# A nanobody against the bacterial UPF0235 protein ENO80_14580

The starting design is a nanobody (VHH) of 124 residues, and its target is the bacterial UPF0235 protein ENO80_14580. Everything said here about structures and binding is computed, and none of it is measured. How the starting design sits is uncertain, because the prediction does not settle on a reliable placement against the target.

Target sequence: MSQWYLKVRLTPRAGRNEVESWDGETLRVRVTAPPAEGQANKACRELLSKALDIPKSAIVLVQGAHSRDKVFRIEQGEPDIVGRFRRQ

Starting design: QVQLQESGGGLVQAGDSLRLSCAASGRTDSLFYMGWFRQAPGKEREFVAGIILLDGVTHYADFVKGRFTISRDNVKNTVYLQMNSLKPEDTAVYYCAAGRTIPGTRPYDNPDYWGQGTQVTVSS

The predicted pose of the binder on its target:
């Protein structure tokens, strides 16, 4: 199976765009974009695309469109979250 | 804590159909997926089919080849495995499994909860 799931806690209106931390269950992400009109969700998807080195089209928001707590389905790549974000 | 109870196993002939059920109880709102594994004597437990409870996406092992279908009843927290065109090679103990959200892992890799298993025996 090529897909995996990523739980995100998104903070909008932050001072910078960053993947902040991973606690073993939830990836904390900060974006400068406001929460309005899906802007923060779009910025989050773009940041994850860069961080995971996969196209945005492979990152699907499946829960939490109107919540800071979100679940994305990731449709390619390996789910090596520890290796990708531990170096922060 | 979640408890899983399988039912529907039994002895059938090759070519027959059988439907397994798995009822989940307890803190079922924390479940991310449910699925079925099987274990034949002397073999390792292997994935059969699964369903992601969040979005309804289903997955099947290659050996299923369209013969089995997983489905769910959202109201009862129950999943079913419809097994058609059964072969003697399908003889195994079938286990229901469930897992909570574990970000950054593939579904089904490390289920948190297991049922006790139900025997399926397919005679030639």
């Amino acid at each position: 199976m090529s897909q995996w799931y990523l739980k995100v806690r998104l903070t909008p209106r932050a001072g910078r765009n960053e993947v902040e931390s991973w606690d073993g269950e939830t990836l904390r992400v900060r974006v400068t974009a406001p929460p309005a009109e899906g802007q923060a969700n779009k910025a989050c998807r773009e940041l994850l695309s860069k961080a995971l080195d996969i196209p945005k089209s492979a990152i699907v928001l499946v829960q939490g469109a109107h919540s800071r707590d979100k679940v994305f389905r990731i449709e390619q790549g390996e789910p090596d979250i520890v290796g990708r974000f531990r170096r922060q | 804590q979640v408890q899983l109870q399988e039912s529907g196993g039994g002895l059938v002939q090759a070519g027959d159909s059988l439907r397994l059920s798995c009822a989940a109880s307890g803190r079922t709102d924390s479940l991310f997926y449910m699925g079925w594994f099987r274990q034949a004597p002397g073999k390792e437990r292997e994935f059969v089919a699964g369903i992601i409870l969040l979005d309804g996406v289903t997955h099947y092992a290659d050996f299923v080849k369209g013969r089995f279908t997983i489905s769910r009843d959202n109201v009862k927290n129950t999943v079913y495995l419809q097994m058609n065109s059964l072969k003697p090679e399908d003889t195994a103990v079938y286990y229901c499994a469930a897992g909570r959200t574990i970000p950054g892992t593939r579904p089904y890799d490390n289920p948190d909860y297991w049922g006790q298993g139900t025997q399926v025996t397919v005679s030639s």

Residues are numbered sequentially along each chain, with no antibody numbering scheme. Each variant makes one change to the best design so far and is compared with it. The changes fall in the binder's three recognition loops, CDR1, CDR2 and CDR3.

## The binder's CDR2 and CDR3 loops

D55S, in CDR2, gives a predicted loss of affinity. Serine shortens the side chain and removes its negative charge. Neither this variant nor the starting design has a dependable placement, so the loss cannot be traced to a contact. The binder keeps D55.

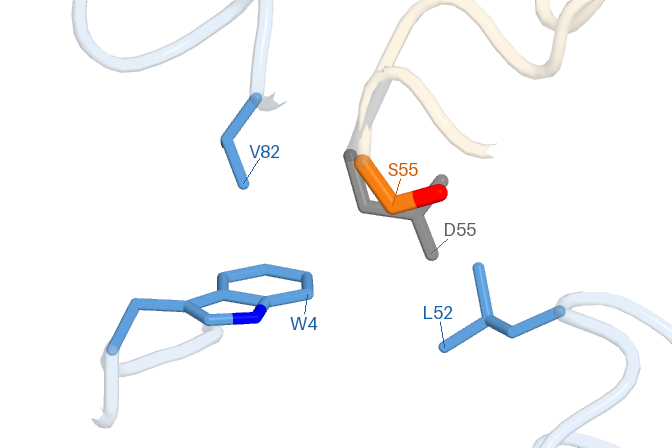
D55S near target W4, L52 and V82, with the old binder laid onto the new pose, the old side chain in gray, the new one in orange and the target's residues in blue. The close-ups each come from a single predicted structure, whose polar contacts are dashed; only those that persist from model to model count as bonds in the text.

Per the model, I52L, also in CDR2, probably impairs recognition of the target. Leucine is as large and as hydrophobic as isoleucine, but branches one carbon farther from the backbone. The binding position is again uncertain before and after, which leaves the result unexplained. The starting design stays the best so far.

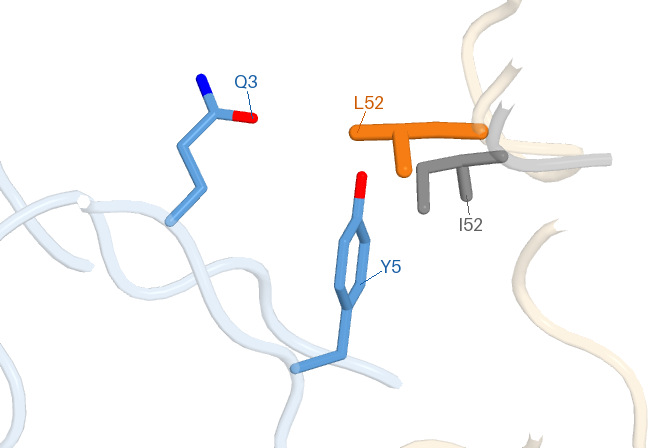
I52L with target Q3 and Y5.

For T101F, in CDR3, computed binding improves greatly. With threonine here the binder has no settled position, whereas with phenylalanine it docks, and the new ring lies against target Y5 and V71. Both are strand residues, and together they offer an aromatic and aliphatic surface that suits a large nonpolar ring. F101 plausibly supplies an anchor that the small, polar threonine cannot. T101F is carried forward.

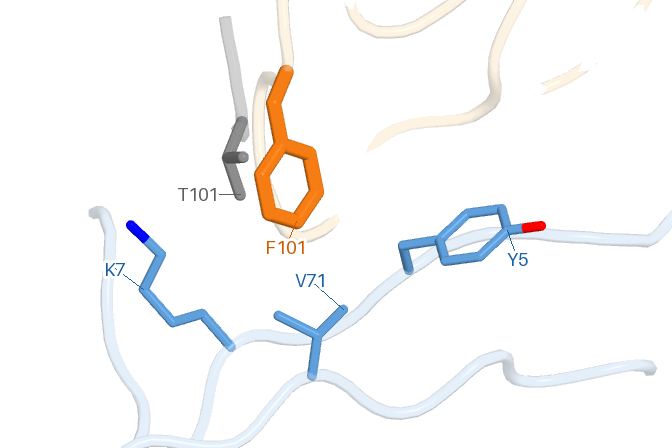
T101F with target Y5, K7 and V71.

With I102V, at the next CDR3 position, the binder is predicted to grip the target about the same. Neither isoleucine nor valine makes a lasting contact with the target, so trimming a methyl group probably takes nothing from the interface. The best design so far keeps I102.

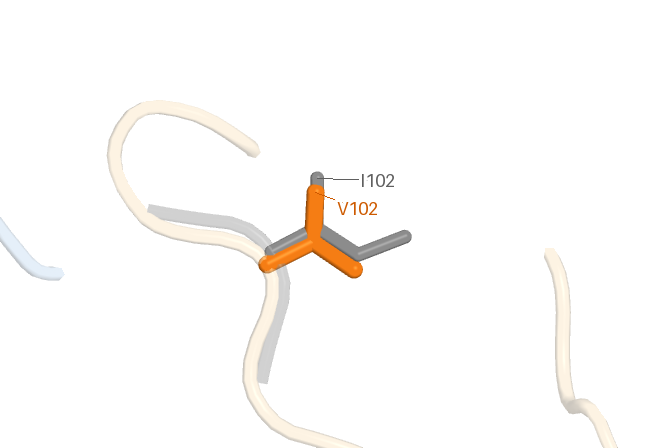
I102V, with no target residue close enough to be drawn.

## Around the target's strands and N-terminus

The D55E variant's predicted affinity sinks below that of the best design so far. In the docked complex, binder D55 rests against target Y5, hydrogen-bonds to it and forms a salt bridge with target R73. Glutamate keeps all of this and also reaches target V62, so the contacts do not account for the loss. One possibility is that the longer, more flexible side chain costs more to hold in place. D55 stays.

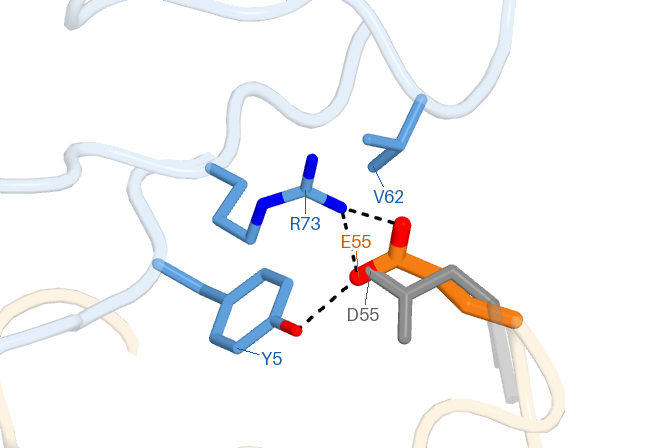
D55E with target Y5, V62 and R73.

The R106Q variant, changed in CDR3, looks like a worse binder in the prediction. Binder R106 hydrogen-bonds to the backbone of target M1, S2 and G77, lies against S2 and P79, and pairs its charge with E78. Glutamine retains only the contact with P79. Nearby, binder P103 leaves target K7, and binder G104 loses its backbone hydrogen bond with target Y5.

Arginine's long reach, positive charge and several hydrogen-bond donors seem well suited to linking the target's N-terminus with the loop around E78. The shorter, neutral glutamine offers less of each, and the change is dropped.

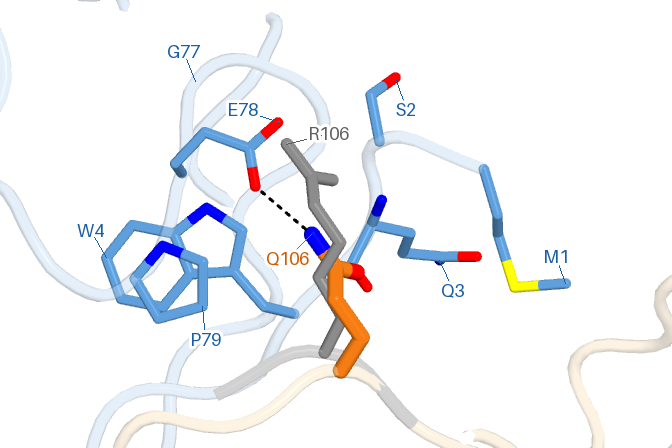
R106Q with target M1, S2, Q3, W4, G77, E78 and P79.

F101I, in CDR3, brings a large loss of predicted affinity. Phenylalanine touches target Y5 and V71, while isoleucine touches Y5 and K7 and no longer meets V71. Binder D55 also stops resting against Y5, although binder P103 gains a contact with target W22. Since both threonine and isoleucine do much worse than phenylalanine, hydrophobicity alone appears insufficient here. The size and flat shape of the ring probably matter, and F101 is retained.

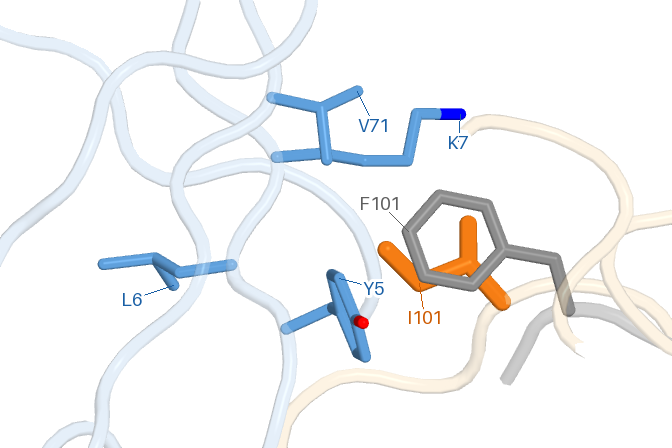
F101I with target Y5, L6, K7 and V71.

According to the model, L54N, in CDR2, severely impairs recognition of the target. Binder L54 sits against target Q63 and V71, and with asparagine in its place the whole binder loses its well-defined position. The two side chains are similar in size, which points to polarity as the likely problem: an amide is costly to bury unless it finds hydrogen-bond partners. The change is not kept.

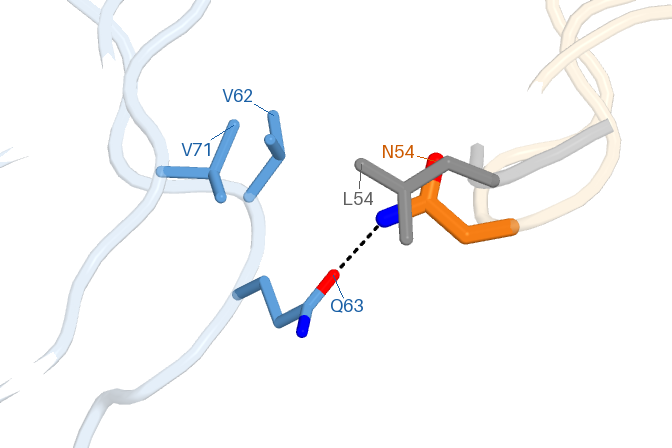
L54N with target V62, Q63 and V71.

## From the target's K7 and W22 to its helix

For G104Y, in CDR3, modelled binding deteriorates. Binder G104 forms a backbone-to-backbone hydrogen bond with target Y5. Tyrosine instead lies against target W22, D80, V82 and G83 and hydrogen-bonds to the backbone of D80. Meanwhile binder F101 loses target V71, and binder P103 loses target K7. The bulky ring seems to win its new contacts by shifting the loop away from existing ones, so a residue that touches more of the target can still make a poorer design. G104 remains.

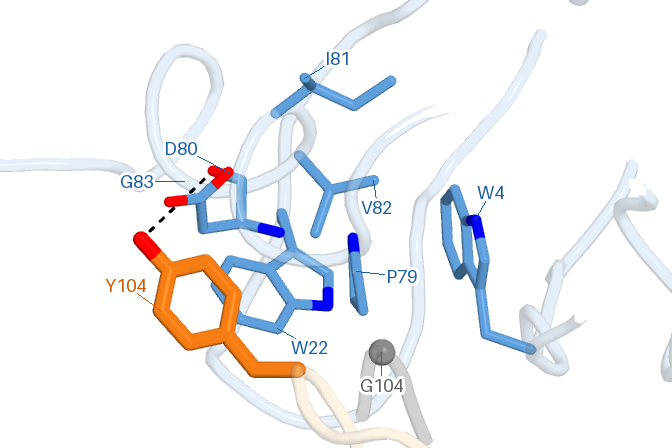
G104Y with target W4, W22, P79, D80, V82 and G83.

With F32E, in CDR1, the binder is expected to grip the target better. Binder F32 leans on target Y5, whereas glutamate lies along target K7 and forms a salt bridge with it. CDR3 adjusts too: binder R100 gains a salt bridge with target E25, and binder P103 moves from target K7 to W22. The backbone hydrogen bonds from binder G104 to target Y5 and from binder R106 to target M1 are lost.

The new charge pairs probably outweigh those losses, especially as other binder residues still cover Y5. F32E is carried forward alongside T101F.

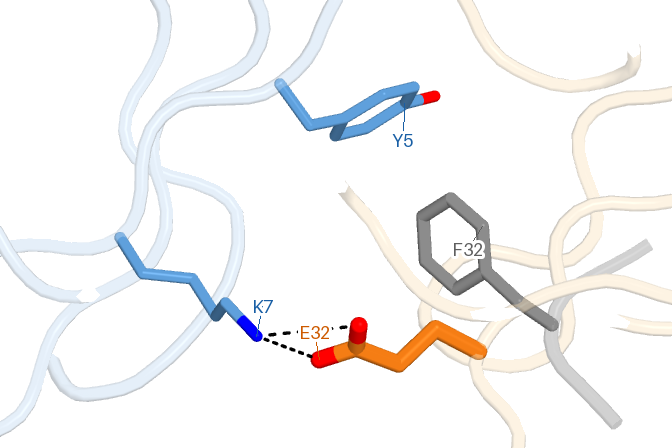
F32E with target Y5 and K7.

The P103I variant's computed affinity stays about level with that of the best design so far. Binder P103, in CDR3, touches target W22 and E25. Isoleucine keeps these, adds L6, G24, T26 and L27, and makes a backbone hydrogen bond with G24, helped perhaps by having the amide hydrogen that proline lacks. Binder F101 also reaches target K7, binder I102 reaches E25, and binder G104 forms a backbone hydrogen bond with P79.

The contacts do not explain why all this brings no gain, though giving up proline's rigidity may offset it. P103 stays in place.

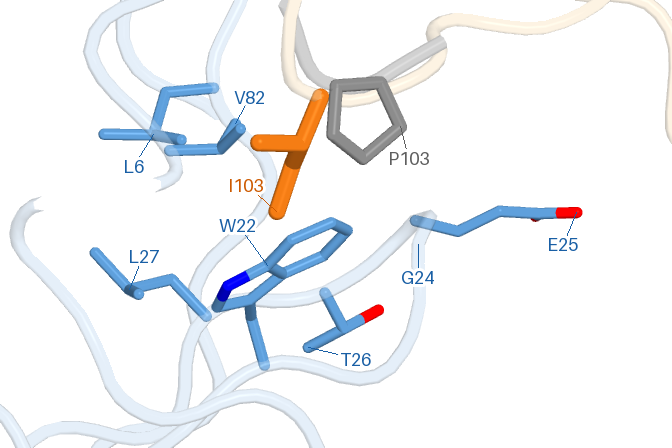
P103I with target L6, W22, G24, E25, T26, L27 and V82.

## The target's Y5 and its surroundings

The L54V variant looks like a better binder in the model. In the best design so far, binder L54 of CDR2 touches target V62, Q63 and V71. Valine keeps V62 and Q63 but gives up V71, while binder D55 gains a contact with V62 and binder F101 gains one with K7. A smaller side chain may let these neighbors settle closer to the target. Taken with the asparagine result, this suggests that position 54 suits a compact, nonpolar residue. L54V is carried forward with F32E and T101F.

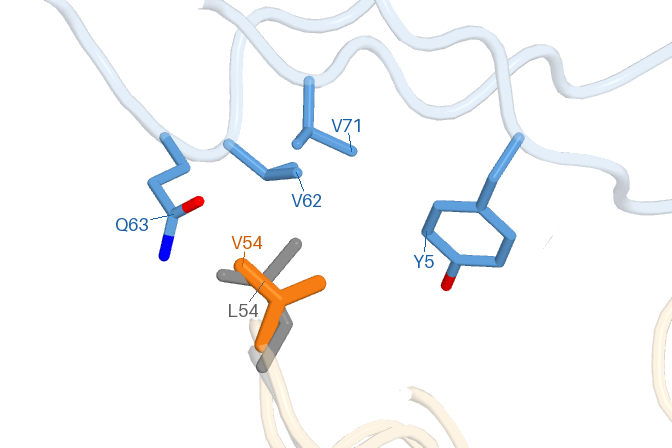
L54V with target Y5, V62, Q63 and V71.

I52L, now made in a design that carries those three changes, gives a large predicted loss of affinity. Binder I52 rests against target Y5, and with leucine the model can no longer place the binder reliably. Leucine does worse in both backgrounds, so the position appears sensitive to shape. Isoleucine's branch near the backbone may fit against Y5 or support the conformation of CDR2. I52 is kept.

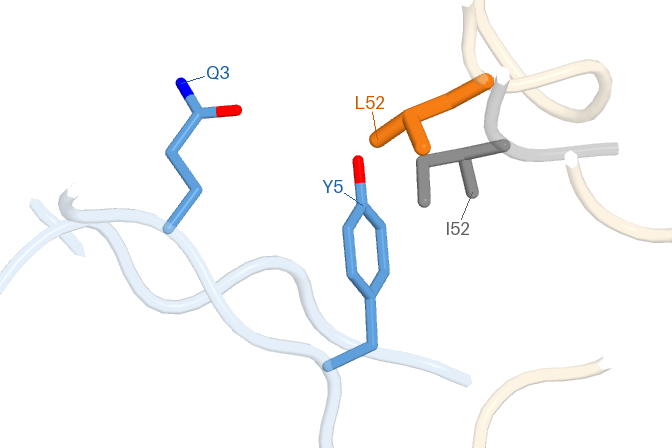
I52L with target Q3 and Y5.

Per the model, P107M, in CDR3, probably weakens recognition of the target. Binder P107 sits against target W4 and Y5. Methionine touches Q3 and Y5 but misses W4, and the neighboring binder R106 loses W4 as well. Proline rings often fit well against aromatic side chains and also stiffen a loop, and a flexible methionine may serve less well in both roles. The design keeps P107.

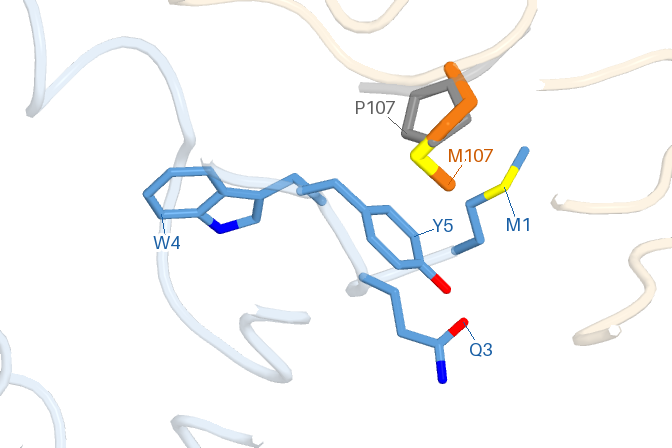
P107M with target M1, Q3, W4 and Y5.

For D55Y, in CDR2, predicted binding deteriorates sharply. Binder D55 hydrogen-bonds to target Y5, touches Y5 and V62, and forms the salt bridge with R73. With tyrosine, the complex has no trustworthy arrangement. The ring cannot supply the negative charge and may be too large for the space. Serine, glutamate and tyrosine all fall short of aspartate, which suggests that both charge and length count here. D55 is retained.

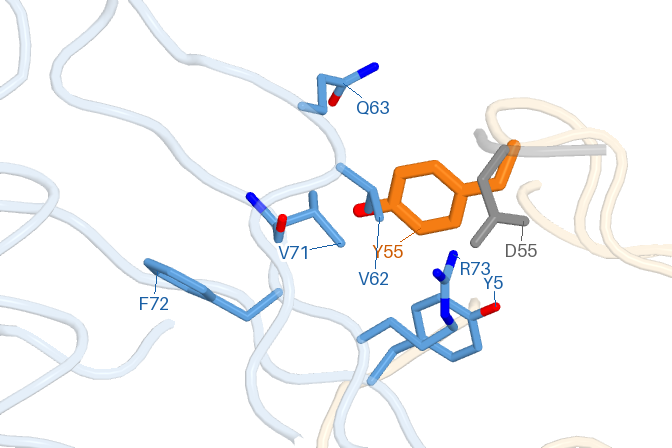
D55Y with target Y5, V62, Q63, V71, F72 and R73, the variant laid onto the earlier design's pose.

With R106S, in CDR3, the binder is predicted to grip the target worse. Binder R106 hydrogen-bonds to the backbone of target S2 and G77, lies against S2, W4 and P79, and forms the salt bridge with E78. Serine only grazes Q3, W4 and P79. Like glutamine, it apparently lacks the reach and charge to hold this network together, and the change is dropped.

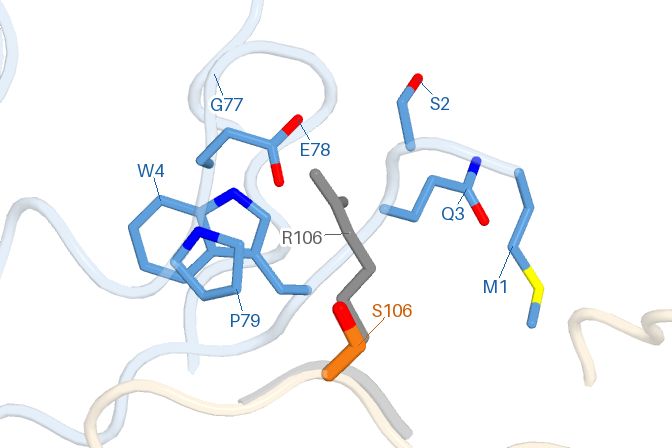
R106S with target M1, S2, Q3, W4, G77, E78 and P79.

## The complex as a whole

The best design overall carries F32E, L54V and T101F. It is predicted to bind far better than the starting design, and its modelled interface is well defined.

Final design: QVQLQESGGGLVQAGDSLRLSCAASGRTDSLEYMGWFRQAPGKEREFVAGIILVDGVTHYADFVKGRFTISRDNVKNTVYLQMNSLKPEDTAVYYCAAGRFIPGTRPYDNPDYWGQGTQVTVSS

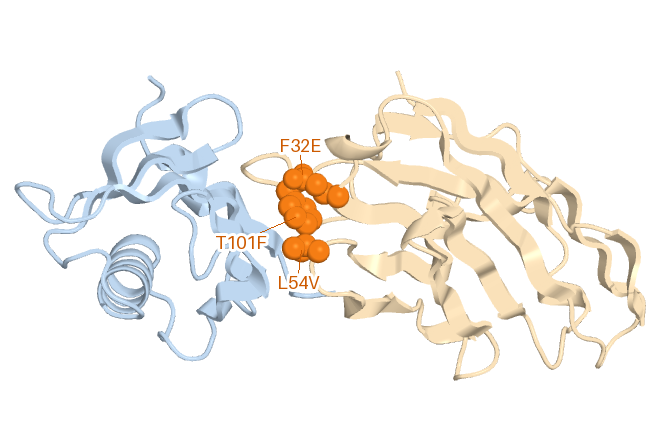
The whole final complex, with the target in pale blue, the binder in pale orange and the side chains changed by F32E, L54V and T101F as orange spheres.

## What this target wants from a binder

The predictions favor a binder that gathers around target Y5. The main anchor is an aromatic ring at binder position 101, against target Y5, K7 and V71. Isoleucine at binder position 52 and proline at 107 also meet Y5, with the proline reaching W4. A small nonpolar side chain at 54 suits target V62 and Q63.

Around this core, the predictions favor matched charges: binder E32 for target K7, a short aspartate at 55 for R73, and a long arginine at 106 for E78 and the nearby backbone. Binder R100 pairs with target E25, and binder F47, H59 and Y108 cover target M1, though these positions are untested. Binder E32 also lies near the like charge of target E25, a possible weak spot.

Binder positions 102 and 103 tolerate the aliphatic replacements tried. The predictions argue against a smaller, nonaromatic residue at 101, a polar amide at 54, leucine at 52, a bulky ring at 55 or 104, methionine at 107 and a shorter, neutral side chain at 106. They favor shape and charge that fit each site, since added contacts alone do not reliably raise computed affinity.